# Designing a nanobody against an ArsR family regulator

The target is a bacterial regulatory protein of the ArsR family, from Bacillales.

Target sequence: MRKPYQPPKSEIKLTPILHALSDPNRLRIVQCLAIRKEQTCSYYQKLNVSKSTLSHHIKVLREAGIIKLRIEGTQHYYSLRLEDLEELFPGLLPSIINIDEQLF

Starting nanobody, numbered sequentially along the chain: QVQLQESGGGSVQAGGSLKLSCAASGRTFSILAIGWFRQAPGQDREFVATIINPRNIEYADSVKGRFTISRDNAKNTGYLQMNSLKPEDTAVYYCAARLYGSSSDRGDFDYWGQGTQVTVSS

A model of the two together, with the target as the first chain:
């Protein structure tokens, strides 16, 4: 069974994270996951993007180490790697989550 | 592990105001959602308000328009400004916290303070 790539904590680097966060849709996904438990983020439906575009954004966030995937049966659950990122880059993710202005 | 300590409770006449504070320690405050709950004698604990950030605030219908939740991440402190107080607001008020993204249920919090008494007299 092929497992989607998720970097171990020791392989998470700052520049890939900043690149992954440099997109309006990925910022909205991250902000939504701060509010909702892993699978219930209706914000994705408001992004008005195709399913393939959403899948691409999820992959970019996952491979950078910002979100993690848990598979249960056929369901894919995404959540923030909040504690890992706070340990590695204190204050980075909260700063992104708490910004309300001048995103676009 | 998070420790929460409430302050600012007391007695006030109906129509009056109080401001509760919740000082947090243990984990980085800026990744915690902060909530306020209350419990009157003989009643179940009731949701009052929660804040993640200024755009993600919820209030119970019974306090909307009268209470304002806020936070100051630099001081690791949450606040509940209570205006136009009524005798039915009399309760022990609890501060609560949970990690961002840990739950979709507004009543589901992991860390709790000891509570502070608020008494509103007629």
């Amino acid at each position: 069974m092929r497992k989607p790539y998720q970097p171990p904590k020791s392989e998470i680097k700052l520049t890939p994270i900043l690149h992954a966060l440099s997109d309006p849709n990925r910022l909205r996904i991250v902000q939504c996951l701060a509010i909702r438990k892993e699978q219930t983020c209706s914000y994705y439906q408001k992004l008005n993007v195709s399913k393939s575009t959403l899948s691409h954004h999820i992959k970019v966030l996952r491979e950078a180490g910002i979100i993690k995937l848990r598979i249960e049966g056929t369901q894919h659950y995404y959540s923030l790697r909040l504690e890992d990122l706070e340990e590695l880059f204190p204050g980075l993710l909260p700063s992104i989550i708490n910004i309300d202005e001048q995103l676009f | 592990q998070v420790q929460l300590q409430e302050s600012g409770g007391g007695s006030v006449q109906a129509g009056g105001s109080l401001k509760l504070s919740c000082a947090a320690s243990g984990r980085t405050f800026s990744i915690l959602a902060i909530g306020w709950f209350r419990q009157a004698p003989g009643q179940d604990r009731e949701f009052v308000a929660t804040i993640i950030n200024p755009r993600n605030i919820e209030y119970a219908d019974s306090v909307k328009g009268r209470f304002t939740i806020s936070r100051d991440n630099a001081k690791n402190t949450g606040y509940l400004q209570m205006n136009s107080l009524k005798p039915e607001d009399t309760a022990v008020y609890y501060c609560a916290a949970r990690l961002y993204g840990s739950s979709s249920d507004r009543g589901d919090f992991d860390y709790w303070g000891q509570g502070t008494q608020v008494t509103v007299s007629s």

The structures and binding effects described here, however plausible, are computed predictions and have not been measured.

## CDR2 and CDR3 against the target's helices

The first baseline is the starting design, whose CDR2 loop holds Asn53 and Pro54. Asn53 hydrogen-bonds to the backbone of target Ile97 and rests against Asn98, while Pro54 makes no steady contact. Is Asn53Leu/Pro54Met predicted to improve on the baseline?

Result: Yes, it is a large predicted improvement, and this mutant becomes the baseline. Leu53 sits against target Gln31, Ala34, Ile35 and Ile97, and Met54 reaches target Asn98. Covering this largely nonpolar patch probably outweighs the lost hydrogen bond, although the credit cannot be divided between the mutations.

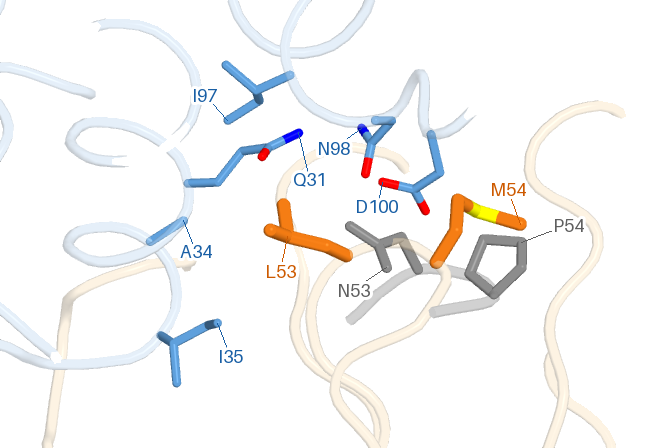
Asn53Leu/Pro54Met near target Gln31, Ala34, Ile35, Ile97 and Asn98, with old side chains in gray, new ones in orange and target residues in blue. Only one of the repeated predictions is pictured each time, with dashes for its possible hydrogen bonds; the discussion ignores those that don't recur across predictions.

The binder's Arg55 forms a salt bridge with target Asp100. In CDR3, its Tyr100 lies against target Ala34, Ile97 and Asn98, hydrogen-bonding to the last. If Arg55Phe/Tyr100Asp were the only difference from the baseline, would binding remain the same?

Result: No, predicted binding falls sharply, and the baseline stays. The mutant has no reliable modelled placement on the target. One plausible cost is putting a charged aspartate beside nonpolar side chains, where it would shed water with little in return.

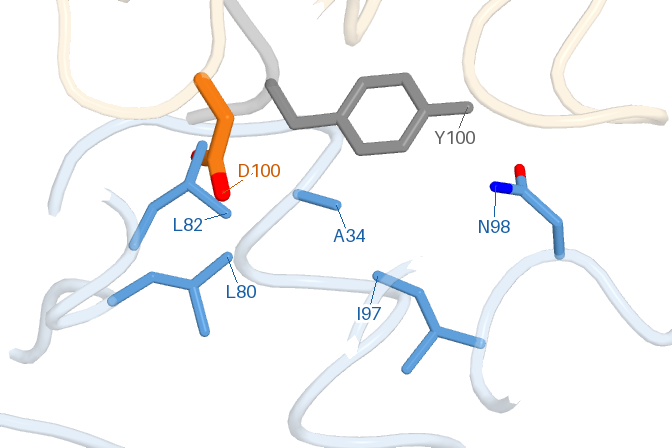
Tyr100Asp laid onto the baseline's pose, near target Ala34, Leu82, Ile97 and Asn98.

In CDR3, Leu99 touches target Glu83, and Gly101 forms a backbone-to-backbone hydrogen bond with target Ala34. What impact does Leu99Met/Gly101Asn have on binding strength?

Result: Computed binding strength decreases greatly, so neither mutation is kept. The new contacts are uncertain. Glycine lets backbones approach closely, and adding a side chain may hinder the bond to Ala34, though Met99 could also contribute.

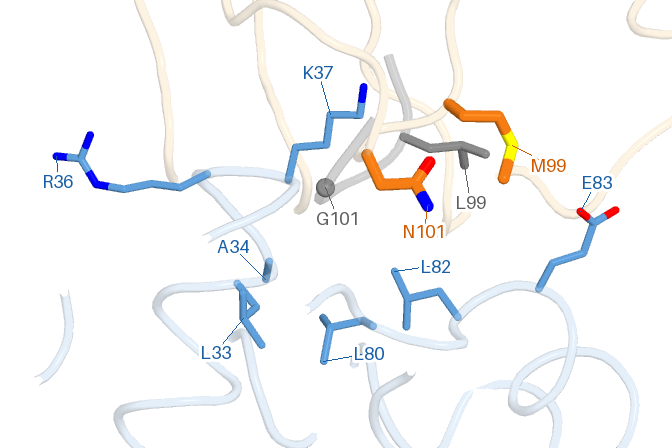
Leu99Met/Gly101Asn with target Leu33, Ala34, Leu82 and Glu83.

Binder Leu53 covers target Gln31, Ala34, Ile35 and Ile97, while Ser104 in CDR3 hydrogen-bonds to the backbone of target Lys37. Does Leu53Asn/Ser104Gly favour or disfavour binding?

Result: It strongly disfavours predicted binding and is dropped. No dependable complex emerges, even with Met54 still present. Restoring asparagine probably weakens the nonpolar packing, while glycine removes the serine hydroxyl and may loosen CDR3.

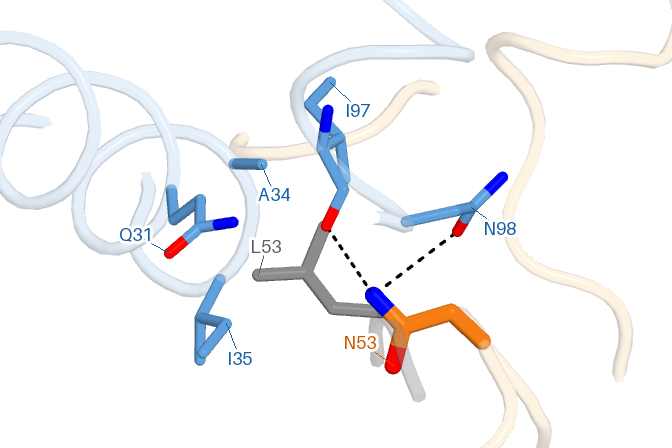
Leu53Asn among target Gln31, Ala34, Ile35, Ile97 and Asn98.

The binder's Ile52 leans on target Ile35, which is also part of the patch under its neighbour Leu53. Is binding lost with Ile52Glu/Leu53Ile?

Result: Yes, modelled binding declines steeply, and the baseline stands. The mutant cannot be placed with confidence. Glutamate is probably a poor partner for the hydrocarbon side chain of Ile35, and isoleucine, which branches nearer the backbone than leucine, may fit position 53 less well.

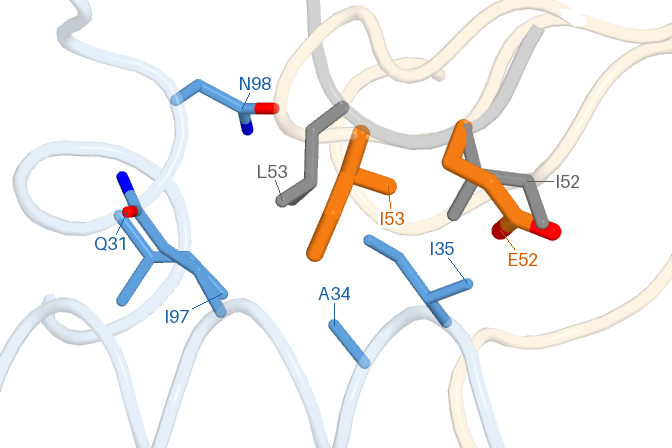
Ile52Glu/Leu53Ile overlaid on the baseline's pose, beside target Gln31, Ala34, Ile35 and Ile97.

## The loops around target Ala34 and Asn98

Ser30 in CDR1 uses its backbone to hydrogen-bond to target Asn98, and binder Gly101 pairs with the backbone of target Ala34. Which direction does affinity move with Ser30Asn/Gly101Arg?

Result: Predicted affinity moves far downward, and the mutations are discarded. The binding geometry is unresolved. Asparagine could in principle keep a backbone bond at position 30, so a bulky arginine in place of glycine seems the likelier difficulty.

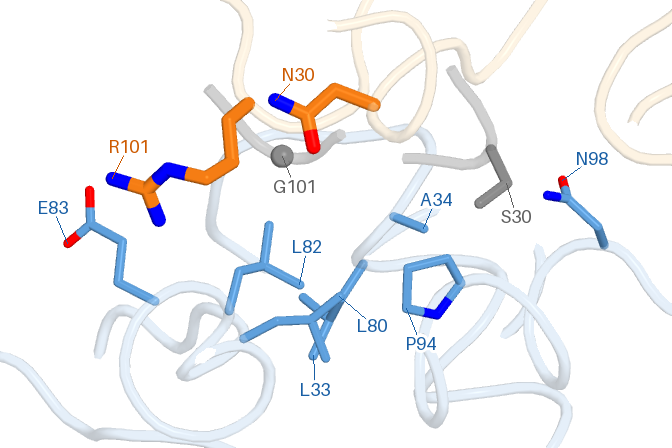
Ser30Asn/Gly101Arg with target Ala34, Leu82, Glu83, Pro94 and Asn98.

Two residues beyond Gly101 and its bond to target Ala34, the binder's Ser103 only grazes target Ile35, Arg36 and Lys37. Is Gly101Arg/Ser103Asp expected to improve on the baseline?

Result: No, the prediction is a long step backward, leaving the baseline in place. No trustworthy arrangement is found. Aspartate might attract the positive Arg36 and Lys37, but any such benefit appears too small to offset arginine at position 101.

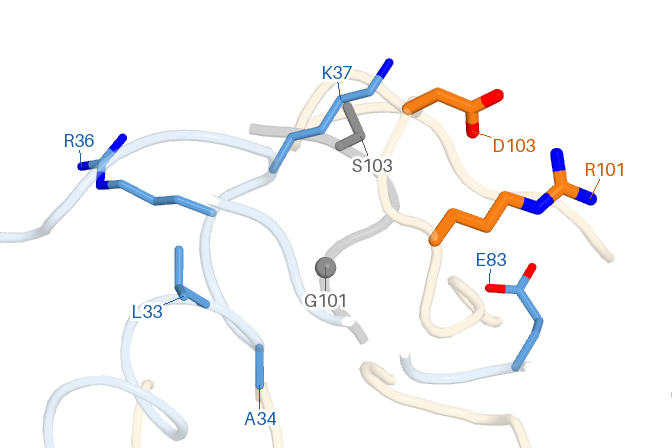
Gly101Arg/Ser103Asp superimposed on the baseline's pose, near target Ala34, Arg36, Lys37 and Glu83.

Asn56 in CDR2 rests on target Ile35, and Ser102 in CDR3 brushes target Lys37. With Asn56Thr/Ser102Thr as the only difference, would binding stay the same?

Result: No, it is predicted to decrease greatly, and the mutant is set aside. Its position on the target is uncertain, and the old contacts do not explain so large a loss from such modest changes.

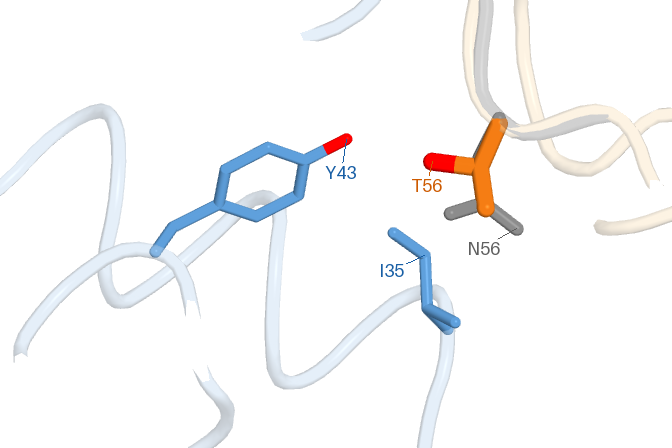
Asn56Thr laid onto the baseline's pose, beside target Ile35 and Tyr43.

Binder Ser30 and Tyr100 both hydrogen-bond to target Asn98, and the tyrosine also contacts target Ala34 and Ile97. How does Ser30Thr/Tyr100Phe affect binding strength?

Result: Modelled binding strength drops heavily, so the baseline is retained. There is no reliable structure to inspect. Phenylalanine lacks tyrosine's hydroxyl and threonine adds a branch in CDR1, but the pair cannot establish that a hydrogen bond from position 100 is required.

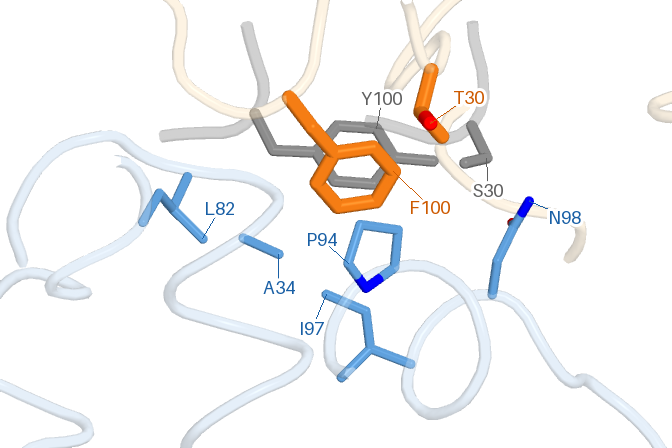
Ser30Thr/Tyr100Phe with target Ala34, Pro94, Ile97 and Asn98.

In CDR3, Gly101 holds the backbone of target Ala34, while Ser102 makes only glancing contact with target Lys37. Does Gly101Ala/Ser102Tyr favour or disfavour binding?

Result: It is predicted to disfavour binding strongly and is not carried forward. The nanobody finds no convincing placement. Even alanine's methyl group may be too much at position 101, although the large tyrosine next door could equally disturb the loop.

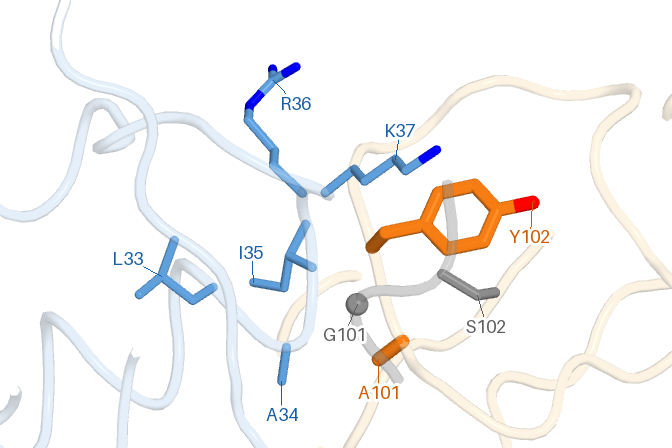
Gly101Ala/Ser102Tyr overlaid on the baseline's pose, along target Leu33 to Lys37.

Gly101Arg/Ser102Thr alters the same two binder residues, facing target Ala34 and Lys37, with the bulk now at position 101. Is binding lost?

Result: Yes, computed binding declines severely, and the baseline is unchanged. New contacts cannot be assigned. Threonine preserves a hydroxyl, which points suspicion at arginine, but each mutation has already appeared in another poor mutant and neither is cleared.

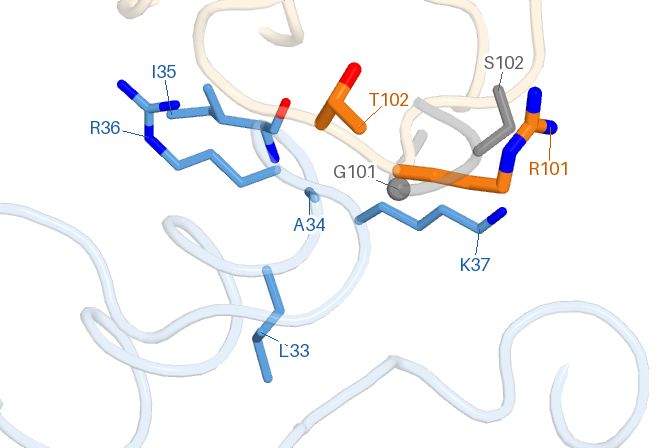
Gly101Arg/Ser102Thr placed on the baseline's pose, near target Ala34, Ile35, Arg36 and Lys37.

Gly101Leu/Ser102Asp puts a nonpolar side chain on the residue bonded to target Ala34 and an acid on the one that skims target Lys37. Which way does affinity move?

Result: Expected affinity moves steeply downward, and the pair is rejected. No well-defined complex is predicted. With polar, charged and nonpolar replacements all faring badly, position 101 probably depends on glycine's small size or backbone freedom.

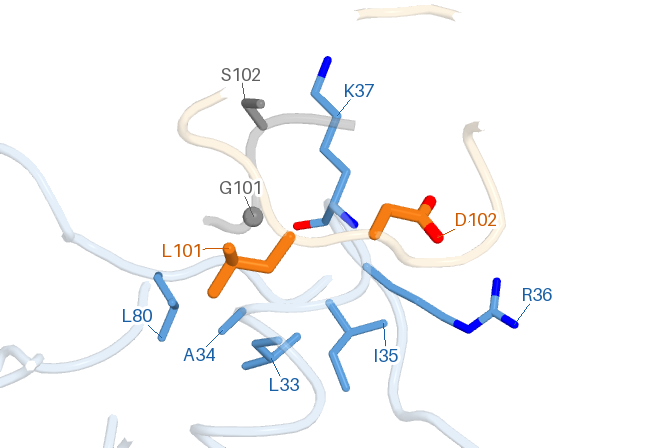
Gly101Leu/Ser102Asp superimposed on the baseline's pose, beside target Ala34, Arg36, Lys37 and Leu80.

## CDR2 positions 53 and 55 alongside CDR3

Binder Arg55 pairs with the charge of target Asp100, and Gly101 bonds to the backbone of target Ala34. Is Arg55Lys/Gly101Glu predicted to be an improvement?

Result: No, it is a major predicted setback, and the baseline holds. The mutant's contacts remain undetermined. Lysine keeps the positive charge at position 55, so the loss of glycine is again the more likely cause.

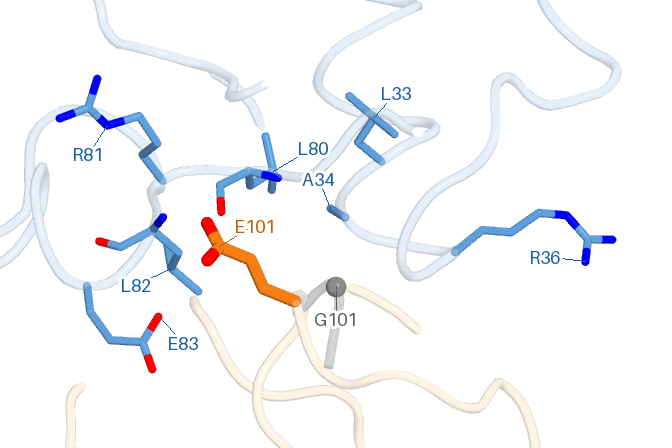
Gly101Glu laid onto the baseline's pose, near target Leu33, Ala34, Arg36 and Leu80 to Glu83.

The binder's Leu53 and Tyr100 both touch target Ala34 and Ile97, with the leucine extending to Gln31 and Ile35 and the tyrosine to Asn98. Would binding remain the same with only Leu53Tyr/Tyr100Arg changed?

Result: No, predicted binding is far weaker, and neither mutation is adopted. No credible binding mode appears. Tyrosine may be too large for the space leucine fills, and arginine brings a charge to a mostly nonpolar surface.

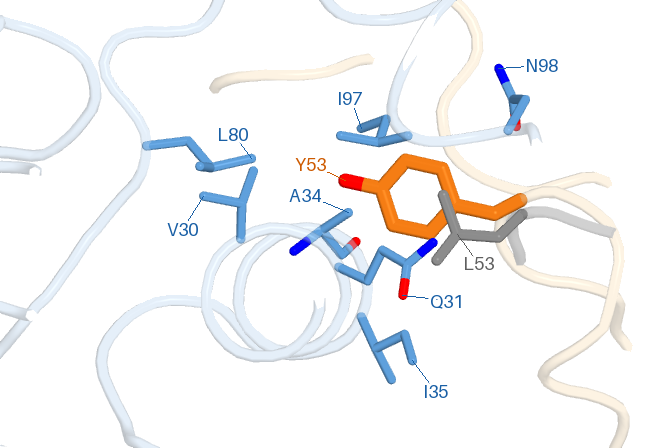
Leu53Tyr overlaid on the baseline's pose, among target Gln31, Ala34, Ile35, Ile97 and Asn98.

Binder Leu53 lies across target Gln31, Ala34, Ile35 and Ile97, and binder Leu99 meets target Glu83. What does Leu53Ile/Leu99Gln do to binding strength?

Result: Computed binding strength decreases by a wide margin, so the baseline remains. The modelled placement is unreliable. A second poor mutant containing Ile53 suggests that shape matters there as well as hydrophobicity, though the polar Gln99 may share the blame.

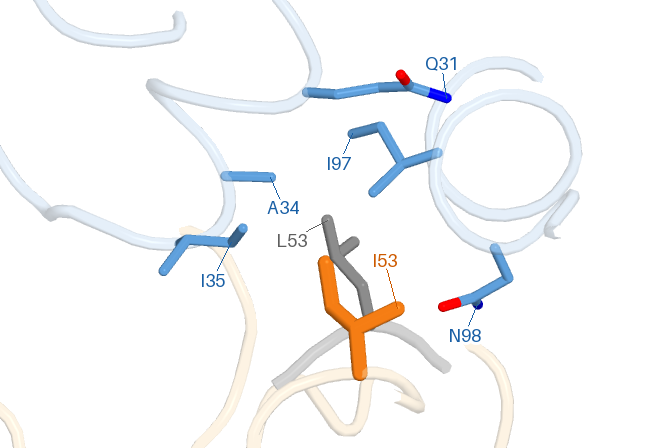
Leu53Ile with target Gln31, Ala34, Ile35, Ile97 and Asn98.

Binder Arg55 makes its salt bridge to target Asp100, while binder Tyr100 contacts target Ala34 and Ile97 and hydrogen-bonds to Asn98. Does Arg55Phe/Tyr100Met favour or disfavour binding?

Result: It favours predicted binding, and this mutant becomes the baseline. Phe55 spreads over target Gln31, Asn98, Ile99 and Asp100, while Met100 touches target Ala34. The ring's broader packing may compensate for the lost salt bridge and hydrogen bond, but neither mutation is tested alone. Since Arg55Phe/Tyr100Asp differs from this mutant only at binder position 100, methionine is predicted to suit that site far better than aspartate.

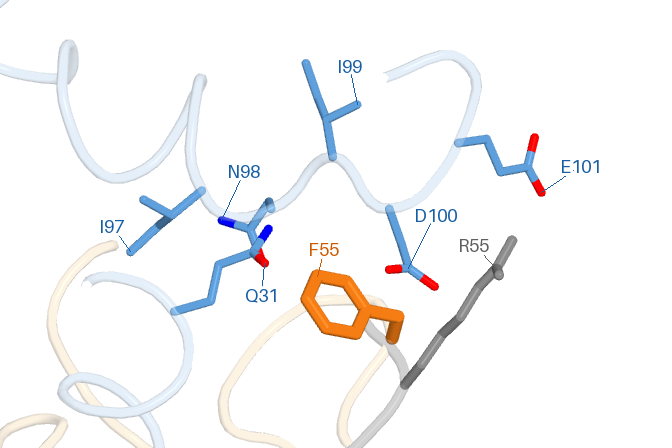
Arg55Phe beside target Gln31, Asn98, Ile99 and Asp100.

## The interface as a whole

The best design overall carries Asn53Leu/Pro54Met/Arg55Phe/Tyr100Met. Its interface is confidently modelled, and it is predicted to bind far better than the starting nanobody.

Final sequence: QVQLQESGGGSVQAGGSLKLSCAASGRTFSILAIGWFRQAPGQDREFVATIILMFNIEYADSVKGRFTISRDNAKNTGYLQMNSLKPEDTAVYYCAARLMGSSSDRGDFDYWGQGTQVTVSS

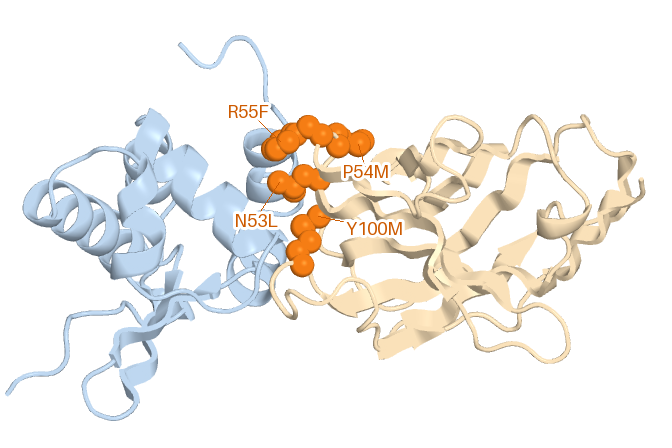
The whole final complex, with the target in pale blue, the binder in pale orange and side chains that differ from the start as orange spheres.

The predictions favour a hydrophobic CDR2 that spans the target helices bearing Ile35 and Ile97. Binder Leu53 contacts both, Ile52 and Asn56 rest on target Ile35, and Met54 lies against target Asn98 and bonds to it through its own backbone. Phe55 extends this surface to the target loop at Ile99 and Asp100.

In CDR3, they favour leucine at 99 against target Leu82 and Glu83, methionine at 100 when paired with Phe55, and glycine at 101 for the backbone bond to target Ala34. The best design also keeps Ser104 bonded to the backbone of target Lys37. Its CDR1 is unchanged, with Arg27 forming a salt bridge to target Glu83, and Thr28, Ser30 and Ile31 together covering target Leu82, Glu83, Glu86 and Pro94.

The predictions argue against replacing binder Gly101, putting charges at 52 or 100, or exchanging Leu53 for a polar, aromatic or differently branched residue, although each warning rests on paired mutations. Overall, they favour well-fitted nonpolar side chains around an undisturbed backbone contact with target Ala34.